# Reshaping a nanobody interface with a Streptomyces oxidase family protein

The target was a pyridoxamine 5'-phosphate oxidase family protein from Streptomyces.

Target sequence: MVQNDAFRALDRQECLRLLAKVPVGRVVYTRQALPAVLPVNFVLDTDASVLLCTSAASELARAIDGVVVAFEGDELDPVTRSGWSVVVTGRAAVVTDSAEHERLSRSGPTSWMPMRDEVFVRITSEMVTGRELTGTRTTM

Starting nanobody (VHH), numbered sequentially along the chain: EVKLVESGGGLVQPGGSLRLSCAASGSTSSIVSTGWYRQTPGKQRDLVADITRSGLAFYGDSVKGRFTISRDNTKNTVYLQMNSLKPEDTAVYYCYGLKHYSPPYWGQGTQVTVSS

Predicted structure:
Amino acid sequence: MVQNDAFRALDRQECLRLLAKVPVGRVVYTRQALPAVLPVNFVLDTDASVLLCTSAASELARAIDGVVVAFEGDELDPVTRSGWSVVVTGRAAVVTDSAEHERLSRSGPTSWMPMRDEVFVRITSEMVTGRELTGTRTTM
Amino acid sequence: EVKLVESGGGLVQPGGSLRLSCAASGSTSSIVSTGWYRQTPGKQRDLVADITRSGLAFYGDSVKGRFTISRDNTKNTVYLQMNSLKPEDTAVYYCYGLKHYSPPYWGQGTQVTVSS
Repeated sequence: MVQNDAFRALDRQECLRLLAKVPVGRVVYTRQALPAVLPVNFVLDTDASVLLCTSAASELARAIDGVVVAFEGDELDPVTRSGWSVVVTGRAAVVTDSAEHERLSRSGPTSWMPMRDEVFVRITSEMVTGRELTGTRTTM
Repeated sequence: EVKLVESGGGLVQPGGSLRLSCAASGSTSSIVSTGWYRQTPGKQRDLVADITRSGLAFYGDSVKGRFTISRDNTKNTVYLQMNSLKPEDTAVYYCYGLKHYSPPYWGQGTQVTVSS
């Protein structure tokens, strides 16, 4: 048993600060009574909610609207055996307010692929948990 | 390449206020967050505050409630408003800009001294 600080639990601010530094995460949801995982581009909004941009025709938006999902982001380096992982658990909702949609079109997540009829999905950061595997401390 | 131009700082009495600024130029669209660390002699740098492109702000525990970080997107500039300053806030404040998958860019540092 390792009794040192190989894994450190992260608090909410630490989790969100780390999550904000990566451009891609994974939505974990239920599809046809089975777990599904989909990598997506995202950003954190000013209230720390997770914002996704997808197509209106997308199965993802329909599958998660109004449902509690998980969203995971990480940065792991197998050479140094260090990094972190963060999970946000919360309710997903398709953004329907036209003023909010307009704001997100200007400043929200950008897809790496062109989209028609873009739809934004917000995952409220109701529960945020994370762990860090610490090697050499870095002061940036 | 990104250049960070720091300004502000100086000497102030306890309870006073200062405003730091950090203006970014160059390839700024790739910067995902901008903020400050501070360092006292003989100690490691500590996070003061940073802010993402979307405006989500984070603060170190010792400054929470007293400092406010903000950004002006039209000037590519981030500001740190420091209120209720204490002698413990005396340090060199380093602006930094973070990019995905690369080392951060650092400014040259700005001295803040809080003393009567």

All structures and binding effects here were computed rather than measured, so they may be mistaken.

## CDR3 and the target loop at P23

The first candidate, Y101F, removed the hydroxyl from a tyrosine in the binder's CDR3 that rested against target P23. Predicted binding was essentially unchanged, and the starting nanobody remained the incumbent, the best design so far. F101 met the same proline, suggesting that the ring made this contact with little help from the hydroxyl.

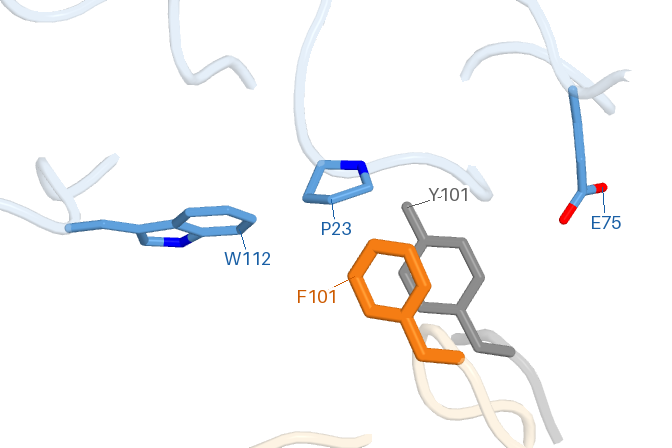
Binder replacement Y101F is shown with the old side chain in gray, the new one in orange, and target P23, E75 and W112 in blue. The close-ups each come from a single predicted structure, whose polar contacts are dashed; the text counts only contacts that most of the models share.

Farther along CDR3, P104V replaced a proline that had no lasting contact with the target. This candidate ranked about level with the incumbent and was not kept. Valine found no partner either, and the backbone constraint of proline appeared dispensable.

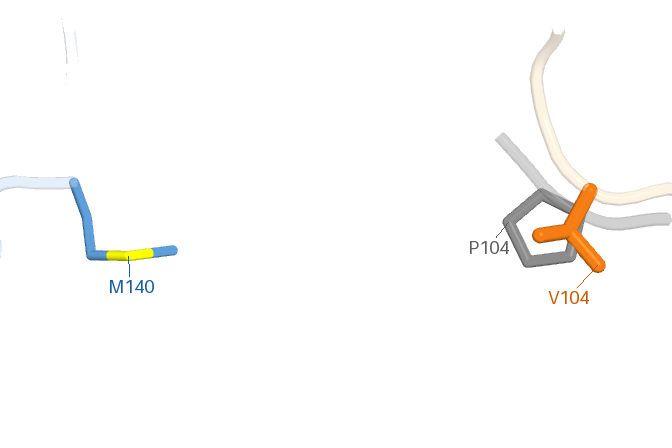
Binder replacement P104V is shown with target M140.

S102Q lengthened another CDR3 side chain that did not steadily engage the target. Predicted affinity stayed about the same, so serine was retained. Even with its longer reach, glutamine formed no consistent contact, which probably explained the lack of effect.

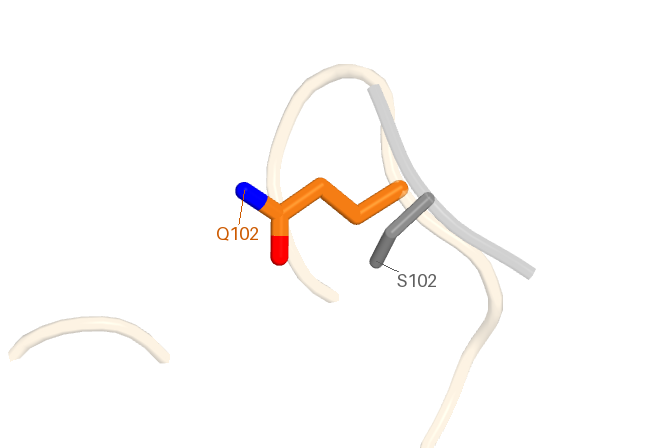
Binder replacement S102Q is shown, with no target residue near enough to draw.

## The target helix and its neighboring strands

In the binder's CDR2, G55D put an acidic side chain on a glycine that only grazed target T46. The ranking hardly moved, and the incumbent stayed. D55 also just brushed T46. Elsewhere, binder S54 gained a backbone hydrogen bond to T46, while binder D50 lost its close packing against target R17. These shifts may have offset each other or been too minor to matter.

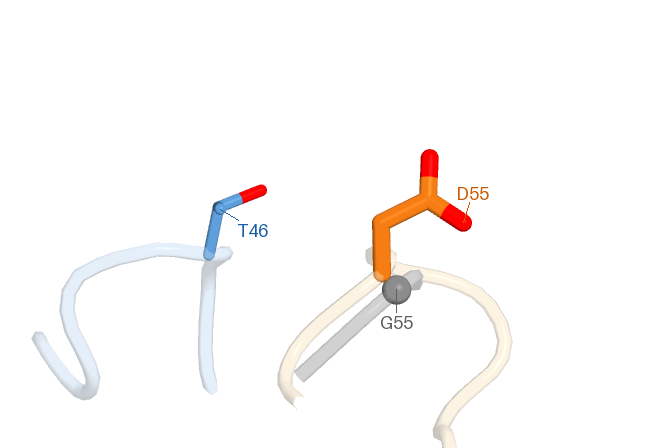
Binder replacement G55D is shown beside target T46.

Y96R placed arginine at a CDR3 position where tyrosine had hydrogen-bonded to target R17. The result was a poorer predicted binder, and Y96 was kept. The complex could not be modelled reliably, so its contacts were unknown. Plausibly, the replacement both removed a hydrogen bond and brought a positive charge next to the target's own.

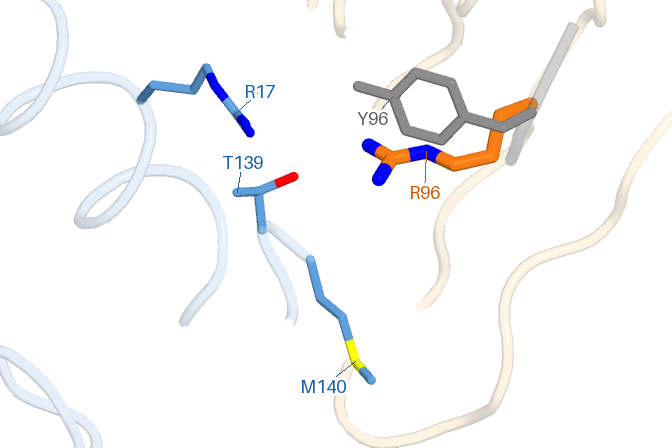
Binder replacement Y96R is shown with target R17, T139 and M140.

Back in CDR2, T52D changed a threonine that made only glancing contact with target A20. Predicted affinity decreased sharply, and the candidate was dropped. No dependable binding arrangement emerged, and so faint an original contact did not explain the loss. One possibility was that a carboxylate, which is costly to strip of water, was poorly tolerated beside the nonpolar alanine.

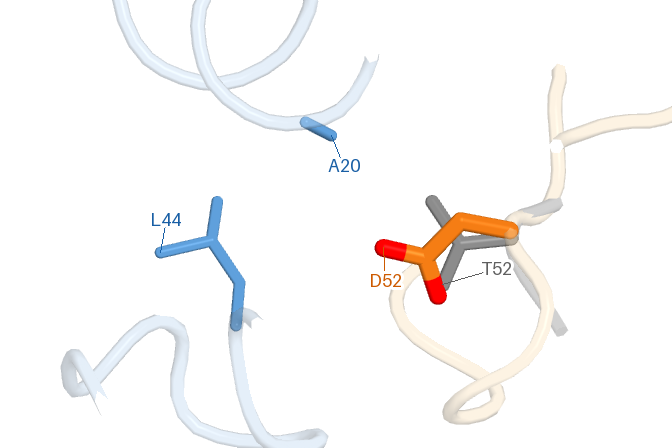
Binder replacement T52D is overlaid on the incumbent's pose, with target A20 and L44.

L56F introduced an aromatic ring where a CDR2 leucine nestled among target L44, T46 and A48. It ranked far worse than the incumbent, which stayed in place. The binder's position on the target became uncertain. Since phenylalanine is also hydrophobic, the likelier difficulty was fitting a larger, flat side chain into the space leucine had occupied.

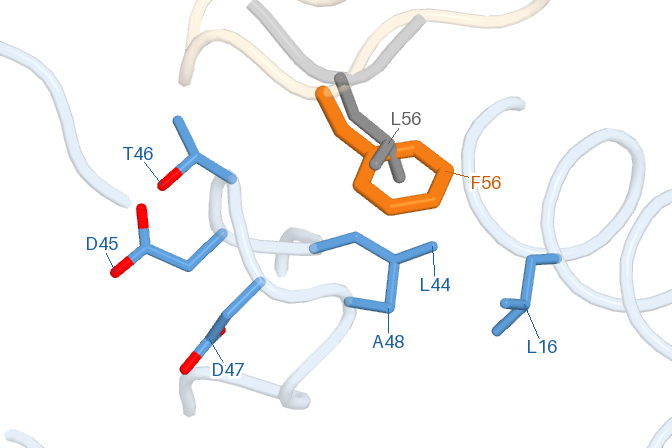
Binder replacement L56F is shown with target L16 and the stretch from L44 to A48.

F58I exchanged a CDR2 ring for a branched aliphatic side chain. The phenylalanine had lain across Q13, L16 and R17 of the target helix. This replacement was predicted to diminish binding greatly and was discarded. It gave no trustworthy model of the complex, but isoleucine probably could not cover the helix as the broad ring had.

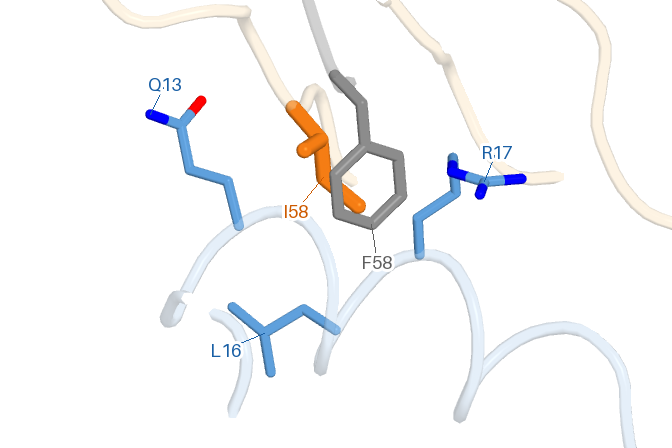
Binder replacement F58I is shown against target Q13, L16 and R17.

The next candidate combined S54T+A57L+Y101V. In the incumbent, S54 hydrogen-bonded to the backbone of target L44, A57 had no regular partner, and Y101 leaned on target P23. Predicted binding was reduced, and the combination was not carried forward. The new contacts could not be assigned with confidence. Losing the ring at binder position 101 was one possible cause, but the effects of the three replacements could not be separated.

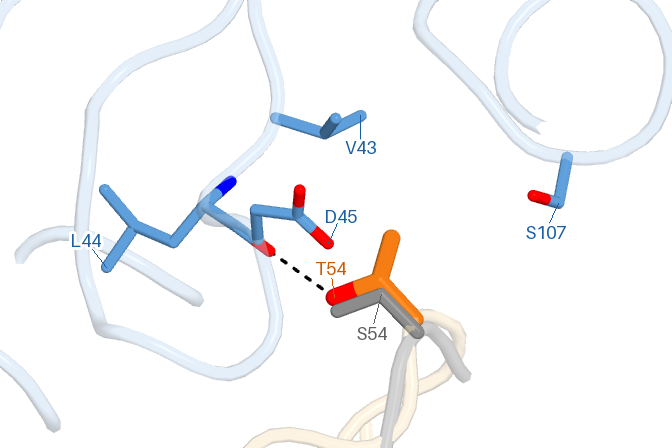
Binder replacement S54T is shown with target V43, L44, D45 and S107.

## The charge pair at target R17

D50I made a charged CDR2 position nonpolar. The aspartate had sat against target R17 and formed a salt bridge with it. This candidate was a far poorer predicted binder, so D50 stayed. No reliable pose was found, but isoleucine can offer arginine neither an opposite charge nor a side-chain hydrogen bond, which was the likely cost.

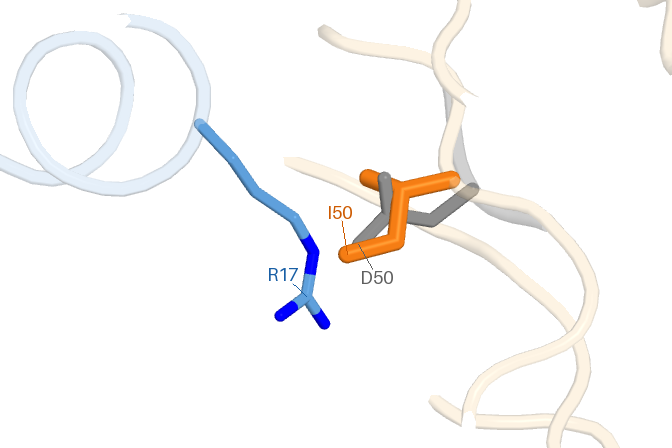
Binder replacement D50I is superimposed on the incumbent's pose beside target R17.

D50N altered the same salt-bridging aspartate, keeping its size and polarity while removing its charge. Again predicted affinity decreased steeply, and the incumbent held. The binder could not be placed with any certainty. Because asparagine so closely resembles aspartate in shape, the result suggested that a side chain this short needed its negative charge to engage target R17.

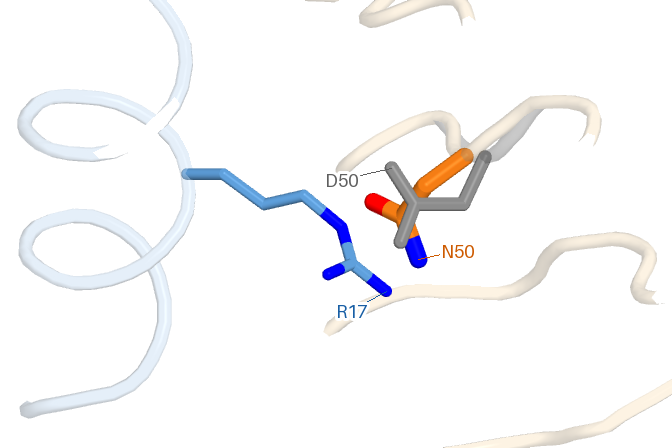
Binder replacement D50N is laid onto the incumbent's pose next to target R17.

## CDR2 along the target strand at V43 and L44

S54Y put a large aromatic residue in place of the binder serine that hydrogen-bonded to the backbone of target L44. Predicted binding improved, and this candidate became the incumbent. Y54 gave up the hydrogen bond and instead lay against target V43 and G108. The added surface contact apparently outweighed what serine had provided.

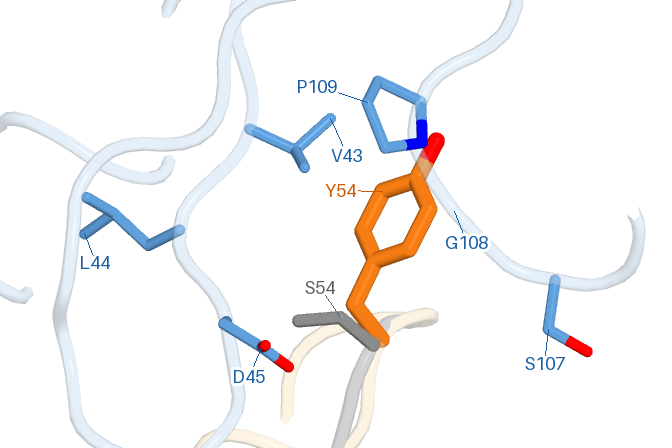
Binder replacement S54Y is shown with target V43 to D45 and S107 to P109.

On that new background, L56I swapped the binder leucine touching target L44, T46 and A48 for its isomer. It ranked far worse and was set aside, with no credible pose to inspect. Isoleucine matches leucine in size but branches closer to the backbone. Taken with L56F, this pointed to a site that depended on leucine's particular shape as well as its hydrophobicity.

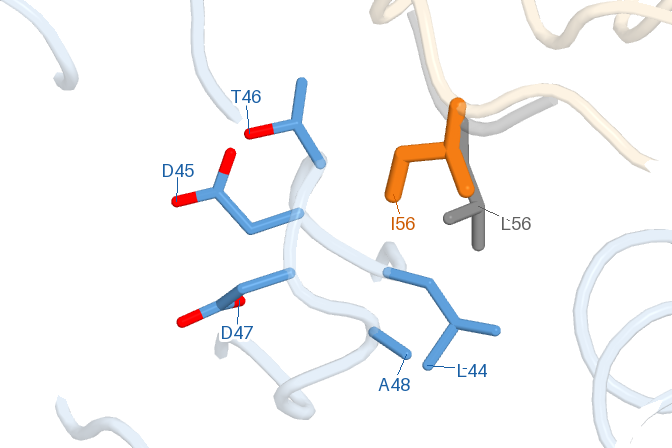
Binder replacement L56I is overlaid on the incumbent's pose, with target L44 through A48.

## The binder loops around the helix and its flanks

D50Q+Y54W+H100Q changed CDR2 and CDR3 together. Binder D50 had formed the salt bridge with target R17, and Y54 had touched target V43 and G108. Binder H100 had hydrogen-bonded to the backbone of target K21 while contacting V22 and P23. Overall, predicted binding was about unchanged, and the incumbent was retained.

Q50 hydrogen-bonded to R17, W54 kept the V43 contact and bonded to the backbone of target S107, and Q100 touched only P23. Position 50 could therefore be neutral in at least one setting. Glutamine's extra length may have let it reach R17 where asparagine could not, or a gain from another replacement may have masked a loss.

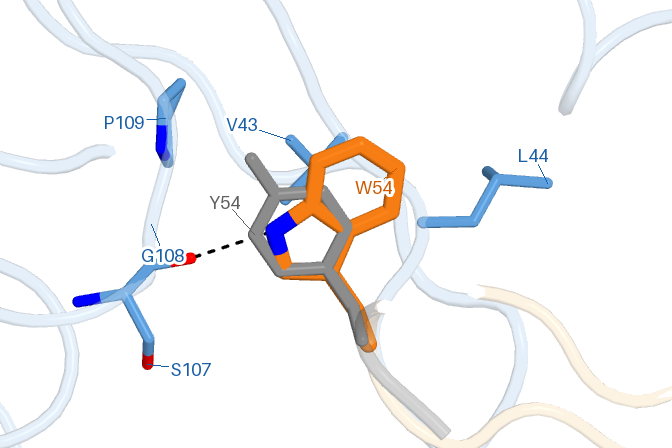
Binder replacement Y54W is shown with target V43, L44, S107, G108 and P109.

H100Y alone enlarged the CDR3 ring that met target V22 and P23 and hydrogen-bonded to the K21 backbone. It was predicted to boost binding and joined Y54 in a new incumbent. Y100 lacked that hydrogen bond but spread across K21, V22 and P23. A broad ring over this largely nonpolar stretch seemed to be worth more than histidine's polar contact.

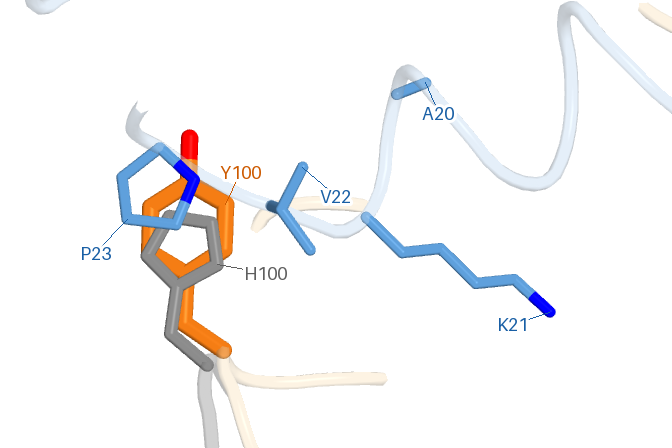
Binder replacement H100Y is shown with target A20, K21, V22 and P23.

A57K added a long, positively charged side chain at a CDR2 position with no stable target contact. The candidate ranked much like the incumbent and was not adopted. K57 made no lasting contact either, although binder D50 lost its packing against target R17. The lysine probably pointed toward solvent, where its charge mattered little.

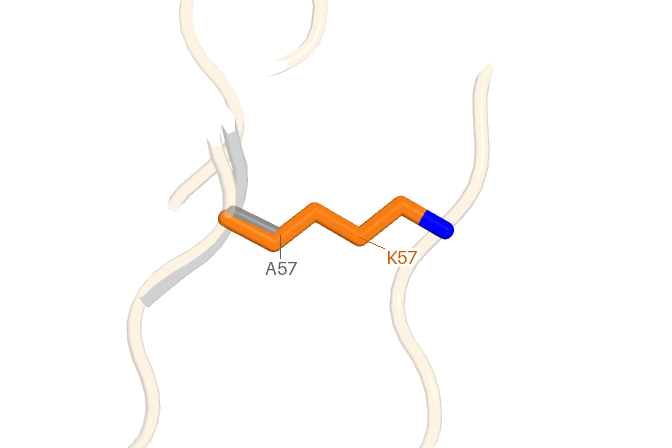
Binder replacement A57K is shown, with no target residue close enough to appear.

S33M+T34S+Y54T altered two CDR1 residues that had no steady hold on the target, along with the CDR2 tyrosine, which in this incumbent rested on target V43. Predicted affinity increased, and all three replacements passed into the new incumbent.

M33 now reached target K21, S34 still had no regular partner, and T54 restored the hydrogen bond to the backbone of target L44. Methionine's flexible, nonpolar chain may have suited the hydrocarbon part of the lysine, while threonine supplied a hydroxyl much as the original serine had. No single replacement could be credited, however. T54 had also appeared in the lower-ranking S54T+A57L+Y101V, a reminder that a combination says little about any one member.

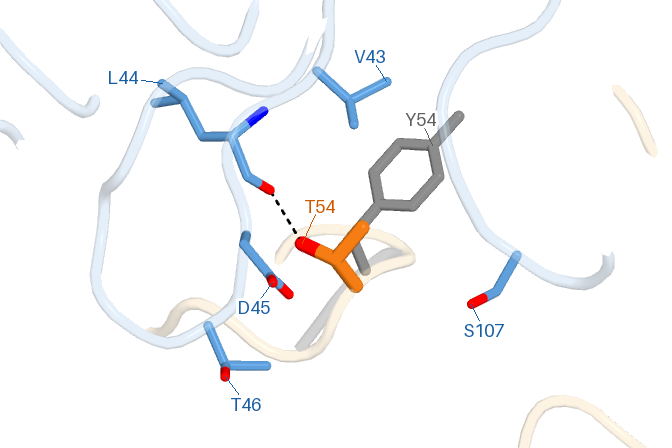
Binder replacement Y54T is shown with target V43 through T46 and S107.

Y100I substituted a branched aliphatic residue for the binder tyrosine spanning target K21, V22 and P23. This candidate ranked worse, so Y100 remained. I100 retained only the P23 contact, as Q100 had earlier. Both rings tried at this position had reached more of the target, suggesting that the loss came from reduced coverage.

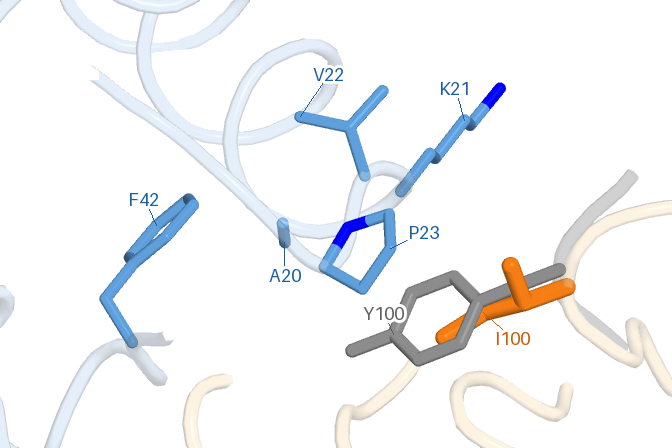
Binder replacement Y100I is shown with target A20 through P23 and F42.

## The whole interface

The best design overall carried S33M+T34S+S54T+H100Y relative to the starting nanobody. It ranked far better than the start, and its interface was predicted with confidence.

Final nanobody sequence: EVKLVESGGGLVQPGGSLRLSCAASGSTSSIVMSGWYRQTPGKQRDLVADITRTGLAFYGDSVKGRFTISRDNTKNTVYLQMNSLKPEDTAVYYCYGLKYYSPPYWGQGTQVTVSS

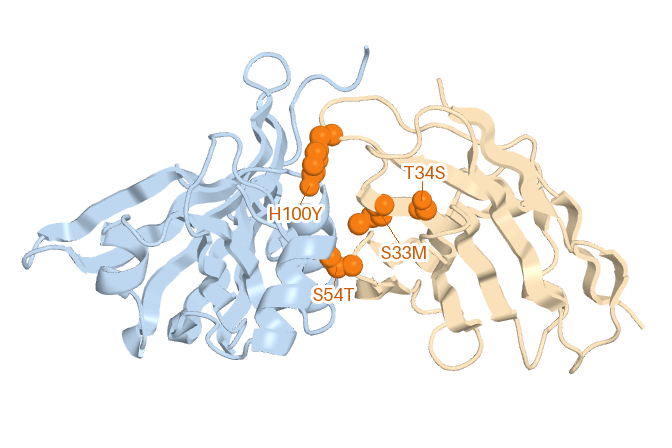
The final complex is shown with the target in pale blue, the binder in pale orange, and the side chains that differ from the start as orange spheres.

The predictions favored a binder that surrounded target R17. Binder D50 supplied the salt bridge, Y96 and framework Y37 supplied hydrogen bonds, and F58 and framework L47 pressed against the arginine. Aspartate was the best-supported choice at position 50, with glutamine tolerated in one combination. The ring of F58 also covered target Q13 and L16, next to a backbone hydrogen bond from binder Y59 to Q13. Against target L44, T46 and A48, binder position 56 favored leucine over both hydrophobic alternatives tried.

Along target K21 to P23, the predictions favored tyrosine at binder position 100, accompanied by L98 and by either tyrosine or phenylalanine at 101. Nonpolar M33 added contact with K21, though its separate value was not established. Binder position 54 was more permissive, accepting either a small hydroxyl-bearing residue bonded to the target L44 backbone or a ring against V43.

In the binder, the predictions argued against isoleucine or asparagine at 50, aspartate at 52, a differently shaped side chain at 56, arginine at 96, and trading the rings at 58 or 100 for isoleucine. The single replacements at 55, 57, 102 and 104, which had little or no target contact, brought no predicted benefit. The favored pattern was to preserve the residues around target R17 and the fit of binder L56, while varying the side chains that could reach the target on either side.